# Fitting a minibinder to an enterococcal glucose transporter subunit

The binder covers a greasy patch of methionine, phenylalanine, valine and proline, bordered by charged and largely acidic side chains. This surface belongs to subunit IIA of the PTS glucose transporter from Enterococcus. All structures and binding outcomes here are computational predictions, not experimental measurements.

Target sequence: MGFFSRKEKLVAPVSGNLIPLSQVSDPVFSQGMMGEGFAVEPTNAKVVAPIDGVIKSIFPTKHALTLTSNQGRDLLIHIGIDTVQLKGVGFQVLVEEGQRVSSGESLVIFDCDQIKAEKLSDVVMVLFPEDKGIKLEVSEKKVSEGELLFKI

Starting binder, a helical design of 81 residues: SEEEYERLKEELIEALEELEEAVEELAKRRNMPELVKRVVKHVSIILEGKDDVENLTDDQLVNMEKLVRAIIVRIRRMLAQ

The predicted pose of the binder on its target:
Amino acid sequence: MGFFSRKEKLVAPVSGNLIPLSQVSDPVFSQGMMGEGFAVEPTNAKVVAPIDGVIKSIFPTKHALTLTSNQGRDLLIHIGIDTVQLKGVGFQVLVEEGQRVSSGESLVIFDCDQIKAEKLSDVVMVLFPEDKGIKLEVSEKKVSEGELLFKI
Amino acid sequence: SEEEYERLKEELIEALEELEEAVEELAKRRNMPELVKRVVKHVSIILEGKDDVENLTDDQLVNMEKLVRAIIVRIRRMLAQ
């Protein structure tokens, strides 16, 4: 980046209880192997874009997708833990690869009853695999989808 | 092109092999023997263990390799600490 840039706004991808990744039960996420980020224990079933950008990949099993922000930050949005094993059942993707999205725009509706019936966590995670300089001060609190959480 | 697609597949396969090696080393260092299986599960976009790279589009191959390599960099940093 050759010029000063405005910080990007990062919003809650789902309503629920915001928690630090260190409280997620899977060490792959909680130990930072997939990146810095945060998690929301959801109270609703609609996942929205946490930042302005372009949808890059939608996983074939629809439980995760990647997004590149306007400033070139790559994000992984991951719905639940081990939800890849649902093989797409219970996920309705509302966007396409290559689609430009604004923060708060609906991305995926998931069936929380299906996830719970398989005894899986439905925690929604936003992860920055490539971003080395992201520092998020995450404190547990209730959030609403689209609510501003961080400026990064 | 078919030649470009094969190159993208080879690059992703190489990245996945490198990831497995790095995670195996981290798993030994931290005494977490299940870690390799868990990391592969989360990055293979599965992929149910039966999926292969043959079912991915060119763009998916590129984007998945980029994700995998970002994770490799992170794991190598964790090993260097």
């Amino acid at each position: 980046m050759g010029f000063f840039s405005r910080k990007e706004k990062l919003v809650a991808p789902v309503s629920g209880n915001l928690i630090p990744l260190s409280q997620v039960s899977d060490p792959v996420f909680s130990q930072g192997m997939m990146g810095e980020g945060f998690a929301v224990e959801p109270t609703n079933a609609k996942v929205v874009a946490p930042i302005d950008g372009v949808i890059k990949s939608i996983f074939p099993t629809k439980h995760a997708l990647t997004l590149t922000s306007n400033q070139g930050r790559d994000l992984l949005i991951h719905i639940g833990i081990d939800t890849v094993q649902l093989k797409g059942v219970g996920f309705q993707v509302l966007v396409e690869e290559g689609q430009r999205v604004s923060s708060g725009e609906s991305l995926v509706i998931f069936d929380c009853d299906q996830i719970k019936a398989e005894k899986l966590s439905d925690v929604v995670m936003v992860l920055f695999p490539e971003d080395k300089g992201i520092k998020l001060e995450v404190s547990e609190k209730k959030v609403s989808e689209g609510e501003l959480l961080f400026k990064i | 092109s078919e030649e470009e697609y094969e190159r993208l597949k080879e690059e992703l396969i190489e990245a996945l092999e490198e990831l497995e090696e790095a995670v195996e080393e981290l798993a030994k260092r931290r005494n977490m023997p299940e870690l390799v299986k868990r990391v592969v599960k989360h990055v293979s976009i599965i992929l149910e263990g039966k999926d292969d790279v043959e079912n991915l589009t060119d763009d998916q191959l590129v984007n998945m390799e980029k994700l995998v390599r970002a994770i490799i960099v992170r794991i190598r940093r964790m090993l260097a600490q």

Every change is made in the binder, and each variant is built on the running best and compared with it.

## Helix 2 and the start of helix 3

Q: The binder's Leu35, in helix 2, rests against the target's Met33. Is L35M likely to reinforce the interaction?

A: No, it is likely left as is. Methionine keeps that contact, and the binder's Arg74 gains links to the target's Gly32 and Glu36, with no net benefit. A similar greasy side chain seems to do the same job. The starting design stays.

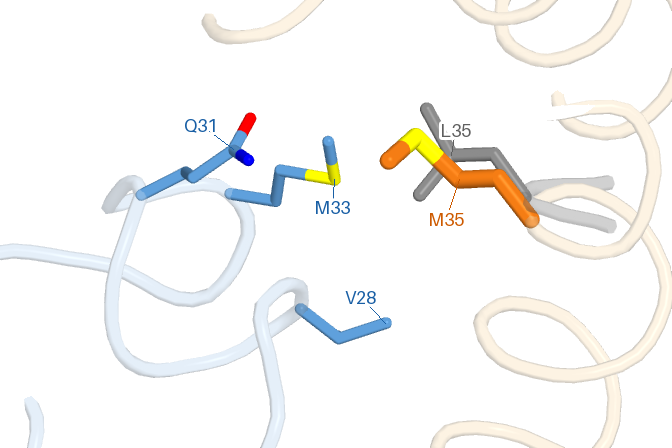
L35M near the target's Val28, Gln31 and Met33, with the old side chain gray, the new one orange and target residues blue. These views use one predicted model apiece and draw its polar contacts as dashes; a bond that most other predictions lack is treated as absent in the text.

Q: The binder's Gly49, in helix 2, has no lasting target contact, and Asp59, in helix 3, only grazes the target's Ser57. Where does G49L+D59A land relative to the running best?

A: Above it in the prediction, so both changes are carried forward. Leu49 still makes no steady contact, while Ala59 sits against the target's Glu97. Removing an acid near Glu97 may ease repulsion, and leucine may steady the helix, but their effects cannot be separated.

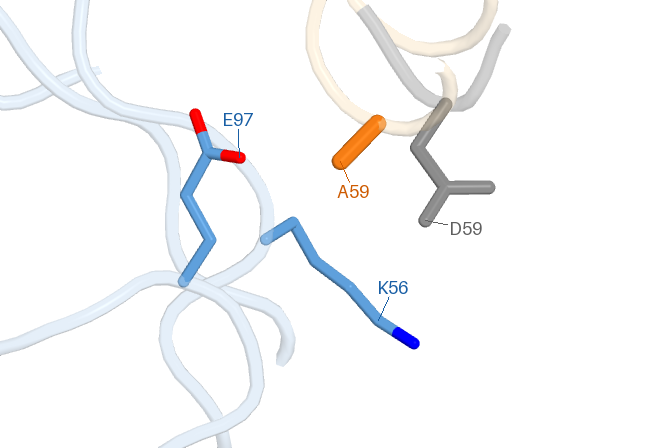
D59A with the target's Lys56 and Glu97.

Q: The binder's His42, in helix 2, hydrogen-bonds to the target's Asp26 and leans on its Val28 and Phe29. What consequence does H42E have for binding?

A: Predicted binding becomes much weaker. Glutamate loses those contacts and lies near the target's Asp82. It probably pays both for charge repulsion and for abandoning the greasy surface.

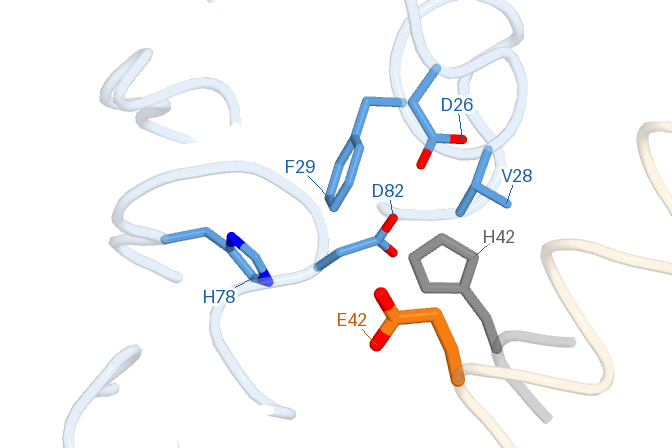
H42E among the target's Asp26, Val28, Phe29 and Asp82.

## The central patch and its edges

Q: The binder's loop residue Leu56 brushes the target's Pro60. Its Arg74, in helix 3, hydrogen-bonds to the backbone of the target's Gly32 and Pro129 and lies against Met33 and Pro129. Does L56V+R74E show enhanced affinity?

A: No, computed affinity is greatly diminished. Val56 still brushes Pro60. Glu74 keeps the Met33 contact and forms a salt bridge with the target's Lys132, but loses the backbone bonds. That trade may explain the drop, though L56V could contribute.

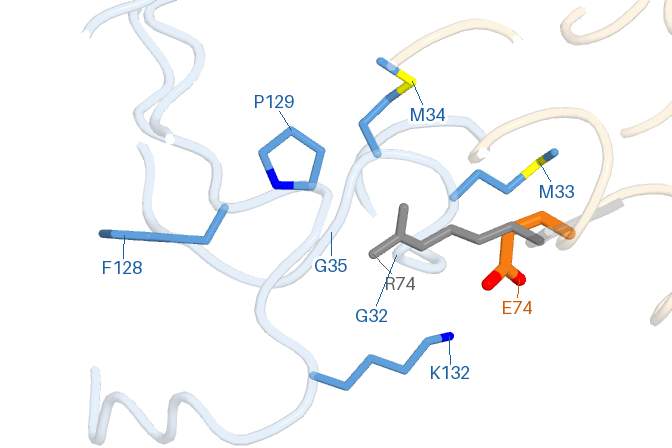
R74E with the target's Gly32, Met33, Pro129 and Lys132.

Q: The binder's Leu35 now touches the target's Pro27 and Gln31, and its Ala70, in helix 3, touches Pro129. Is L35V+A70Q likely to reinforce the interaction?

A: No, it is likely about the same, and the pair is not kept. Val35 retains leucine's partners, while Gln70 reaches the target's Glu130 as well as Pro129. Both positions appear to allow some variation in size.

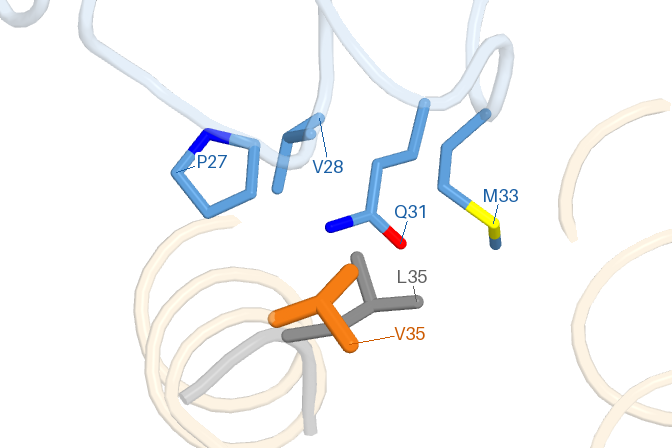
L35V beside the target's Pro27, Val28, Gln31 and Met33.

Q: The binder's Leu67, in helix 3, nestles among the target's Met34, Phe59 and Pro129. Where does L67T land?

A: Far below the running best in the model. Threonine makes only glancing contact with Met34. It is probably too short and polar to fill this hydrophobic hollow.

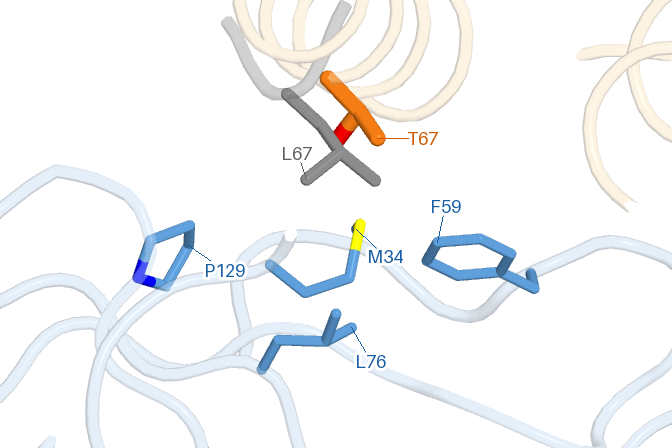
L67T among the target's Met34, Phe59, Leu76 and Pro129.

Q: The binder's Leu56 skims the target's Pro60, while its Arg74 holds the backbone of Gly32 and Pro129. What consequence does L56V+R74Y have?

A: Binding is predicted to become much weaker. The binder cannot be placed reliably, so there are no new contacts to interpret. Tyrosine may be unable to reproduce arginine's hydrogen bonds, but the changes are not separated.

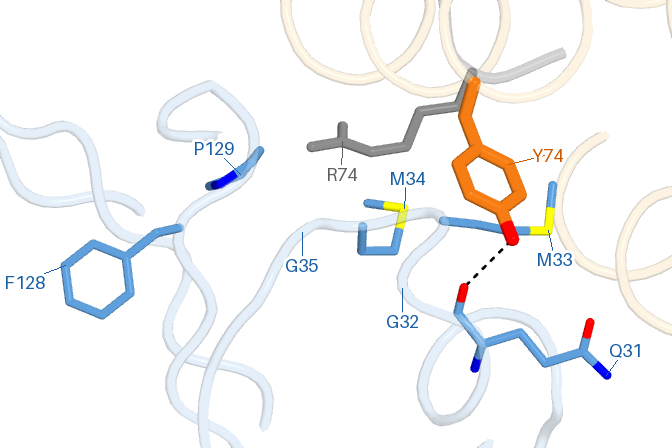
R74Y near the target's Gly32, Met33 and Pro129.

Q: The binder's Leu35 meets the target's Pro27 and Gln31, and its Arg74 spans Gly32, Met33 and Pro129. Does L35V+R74A show enhanced affinity?

A: No, predicted affinity falls sharply. Val35 keeps only Pro27 and Ala74 only Met33, while the binder's Leu67 and Ala70 slip off the target's Pro129. L35V was tolerated alongside A70Q, so losing arginine is the likelier cause, though this is not shown directly.

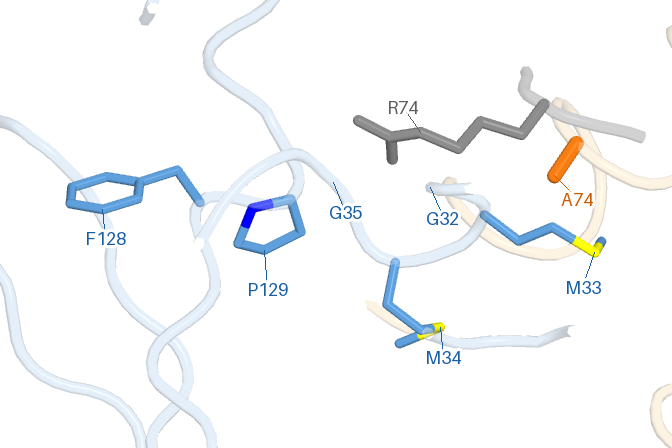
R74A near the target's Gly32, Met33, Phe128 and Pro129.

Q: The binder's Thr57, in the loop before helix 3, hydrogen-bonds to the target's Glu97. Is T57I likely to reinforce the interaction?

A: No, it is likely to undermine it severely. Isoleucine makes only faint contact with Glu97. It is branched like threonine but has no hydroxyl, which suggests that the hydrogen bond matters.

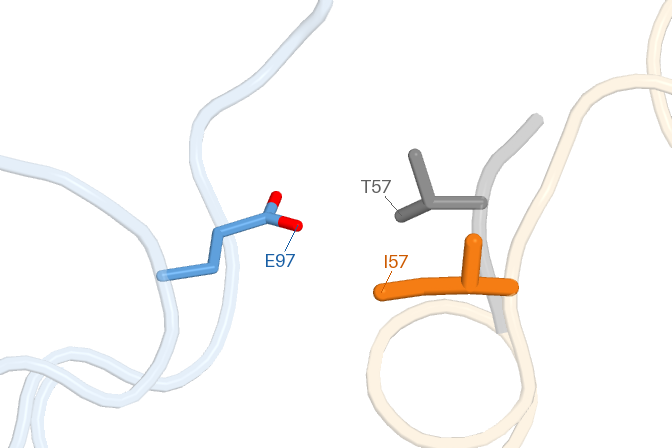
T57I beside the target's Glu97.

Q: The binder's Ile71, in helix 3, sits against the target's Met34. Where does I71Q land?

A: Well below the running best, by a large computed margin. Glutamine touches both Met33 and Met34 of the target, but the binder's His42 loses Phe29 and its Thr57 loses the Glu97 bond. A polar amide probably suits this greasy spot poorly and unsettles the fit elsewhere.

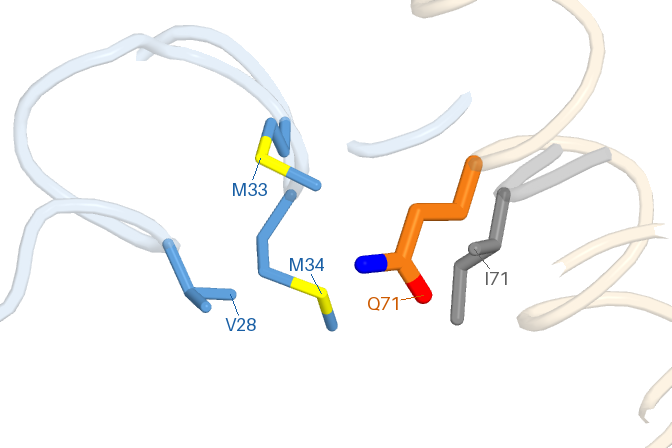
I71Q with the target's Val28, Met33 and Met34.

## The acidic borders and nearby backbone

Q: The binder's Arg38, in helix 2, forms salt bridges with the target's Asp26 and Asp82 and touches Pro27. Its Arg74 bonds to the backbone of Gly32 and Pro129. What consequence does R38Q+R74Y have?

A: Modelled binding becomes far weaker, and no dependable arrangement of the complex emerges. Losing both arginines plausibly removes anchors from both helices, but this variant cannot apportion the loss.

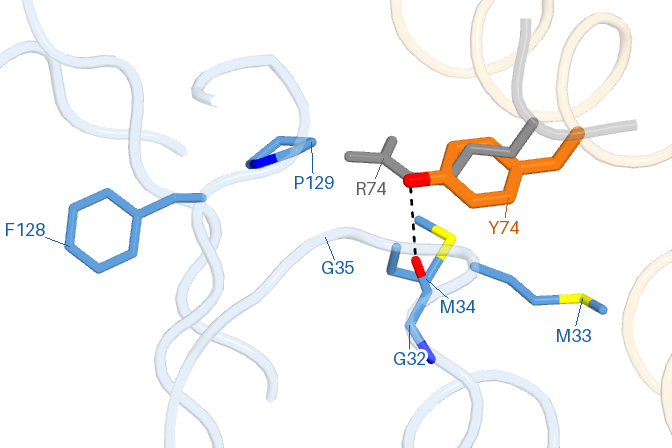
R74Y with the target's Gly32, Met33, Met34 and Pro129.

Q: The binder's Gln60, in helix 3, hydrogen-bonds to the backbone of the target's Ile58 and rests on its Pro60. Does Q60S show enhanced affinity?

A: No, expected affinity is much diminished. Serine bonds to the target's Glu97 instead, and the binder's Leu67 loses Met34 and Phe59. Glutamine's reach to the backbone may help seat the helix.

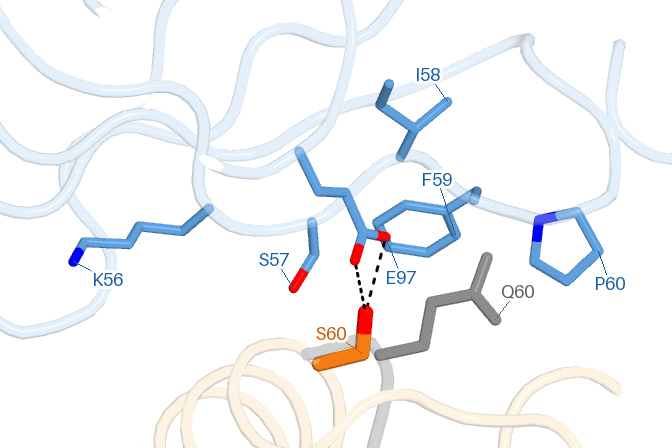
Q60S near the target's Ile58, Pro60 and Glu97.

Q: The binder's Arg38 bridges the target's Asp26 and Asp82. Is R38Q alone likely to reinforce the interaction?

A: No, it is likely weakened greatly. Glutamine still touches the target's Pro27 but forms neither salt bridge. This single change suggests that the acidic pair needs a positive partner.

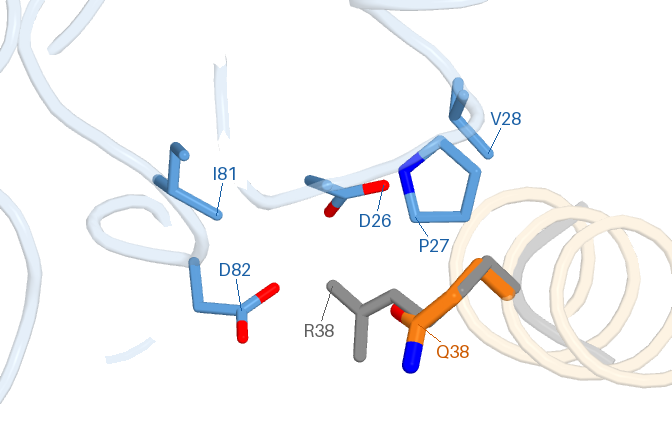
R38Q with the target's Asp26, Pro27 and Asp82.

Q: The binder's Gln60 contacts the target's Ile58 backbone and Pro60. Where does Q60D land?

A: Far below the running best in the prediction. Aspartate bonds to the target's Ser57 and brings a negative charge near Glu97. Like serine, it seems too short for glutamine's role, and repulsion may add to the cost.

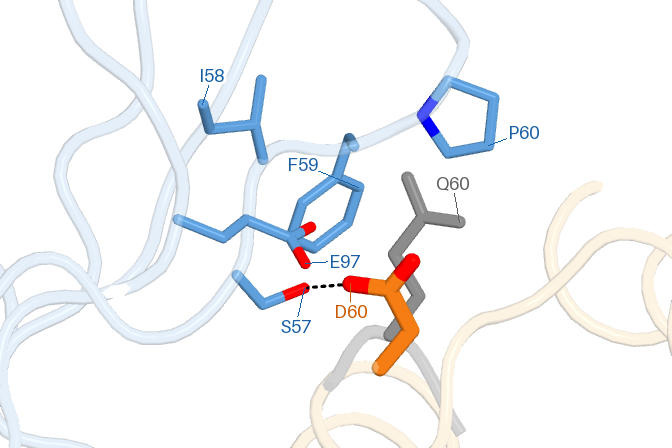
Q60D near the target's Ser57, Ile58, Pro60 and Glu97.

Q: The binder's Leu35 lies against the target's Pro27 and Gln31, and its Gln60 against Ile58 and Pro60. What consequence does L35W+Q60E have?

A: Predicted binding becomes much weaker, with the binder's placement too uncertain to read contacts. Glutamate has glutamine's length but cannot donate its hydrogen bond, and tryptophan may be too bulky. Either could be responsible.

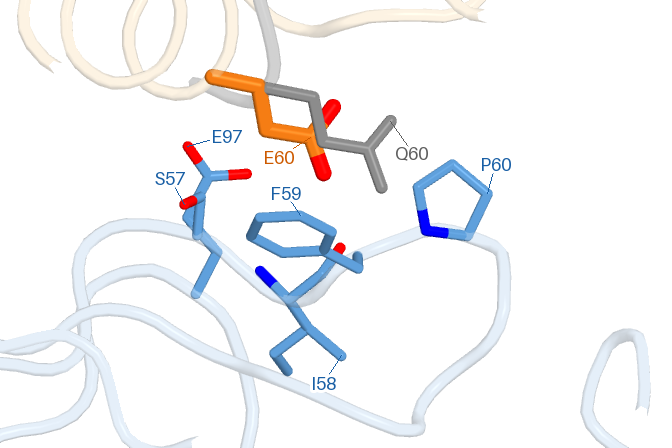
Q60E near the target's Ile58, Pro60 and Glu97.

## The far end of helix 3

Q: The binder's Met78 touches the target's Met33. Does M78L show enhanced affinity?

A: Yes, predicted affinity is enhanced, and the change is kept. Leucine retains Met33, while the binder's Arg38 settles against the target's Asp26 and its Leu56 against Pro60. A less flexible greasy side chain may fit more steadily, though the local contact alone does not explain the gain.

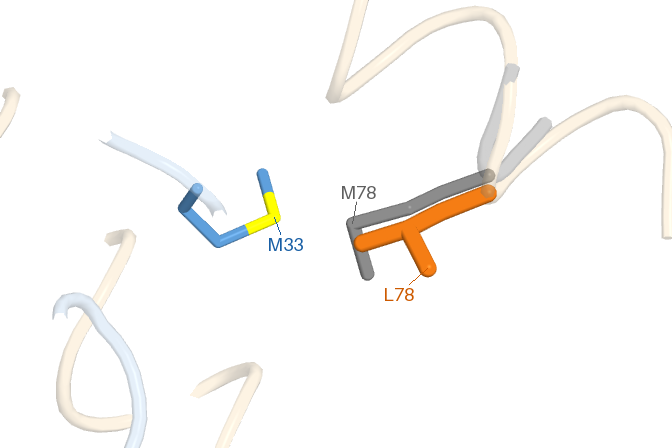
M78L beside the target's Met33.

## The whole interface

The overall best carries G49L+D59A+M78L. It is predicted to bind far better than the starting design, with a confidently modelled interface.

Final binder: SEEEYERLKEELIEALEELEEAVEELAKRRNMPELVKRVVKHVSIILELKDDVENLTDAQLVNMEKLVRAIIVRIRRLLAQ

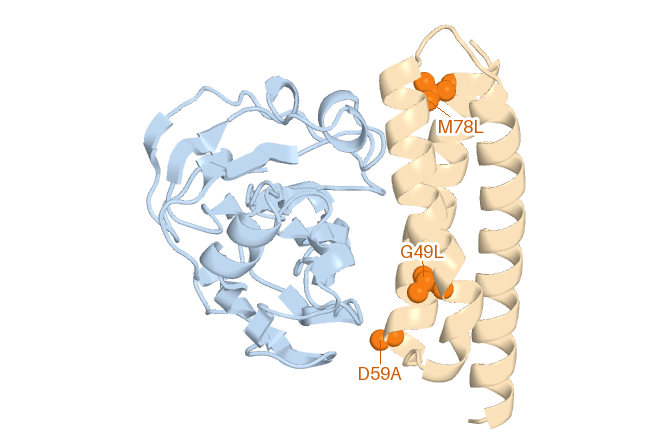
The final complex, with the target pale blue, the binder pale orange and side chains that differ from the start as orange spheres.

The predictions favor hydrophobic side chains over the target's central patch. The binder's Leu67 fits among the target's Met34, Phe59, Leu76 and Pro129, with binder Ile71 on Met34 and Leu78 on Met33. Binder position 35 appears more forgiving, taking methionine, or valine alongside Gln70.

Around that patch, they favor specific polar partners: binder Arg38 for the target's Asp26 and Asp82, His42 for Asp26 and the neighboring Val28 and Phe29, Thr57 for Glu97, and Gln60 for the Ile58 backbone. Binder Arg74 also appears important for gripping the target's backbone at Gly32 and Pro129, although it was only ever changed in pairs.

They disfavor acids at binder positions 42 and 60, and possibly 59, all near target acids. They also disfavor polar replacements at 67 and 71, and side chains that give up the salt bridges at 38 or the existing hydrogen bonds at 57, 60 and probably 74.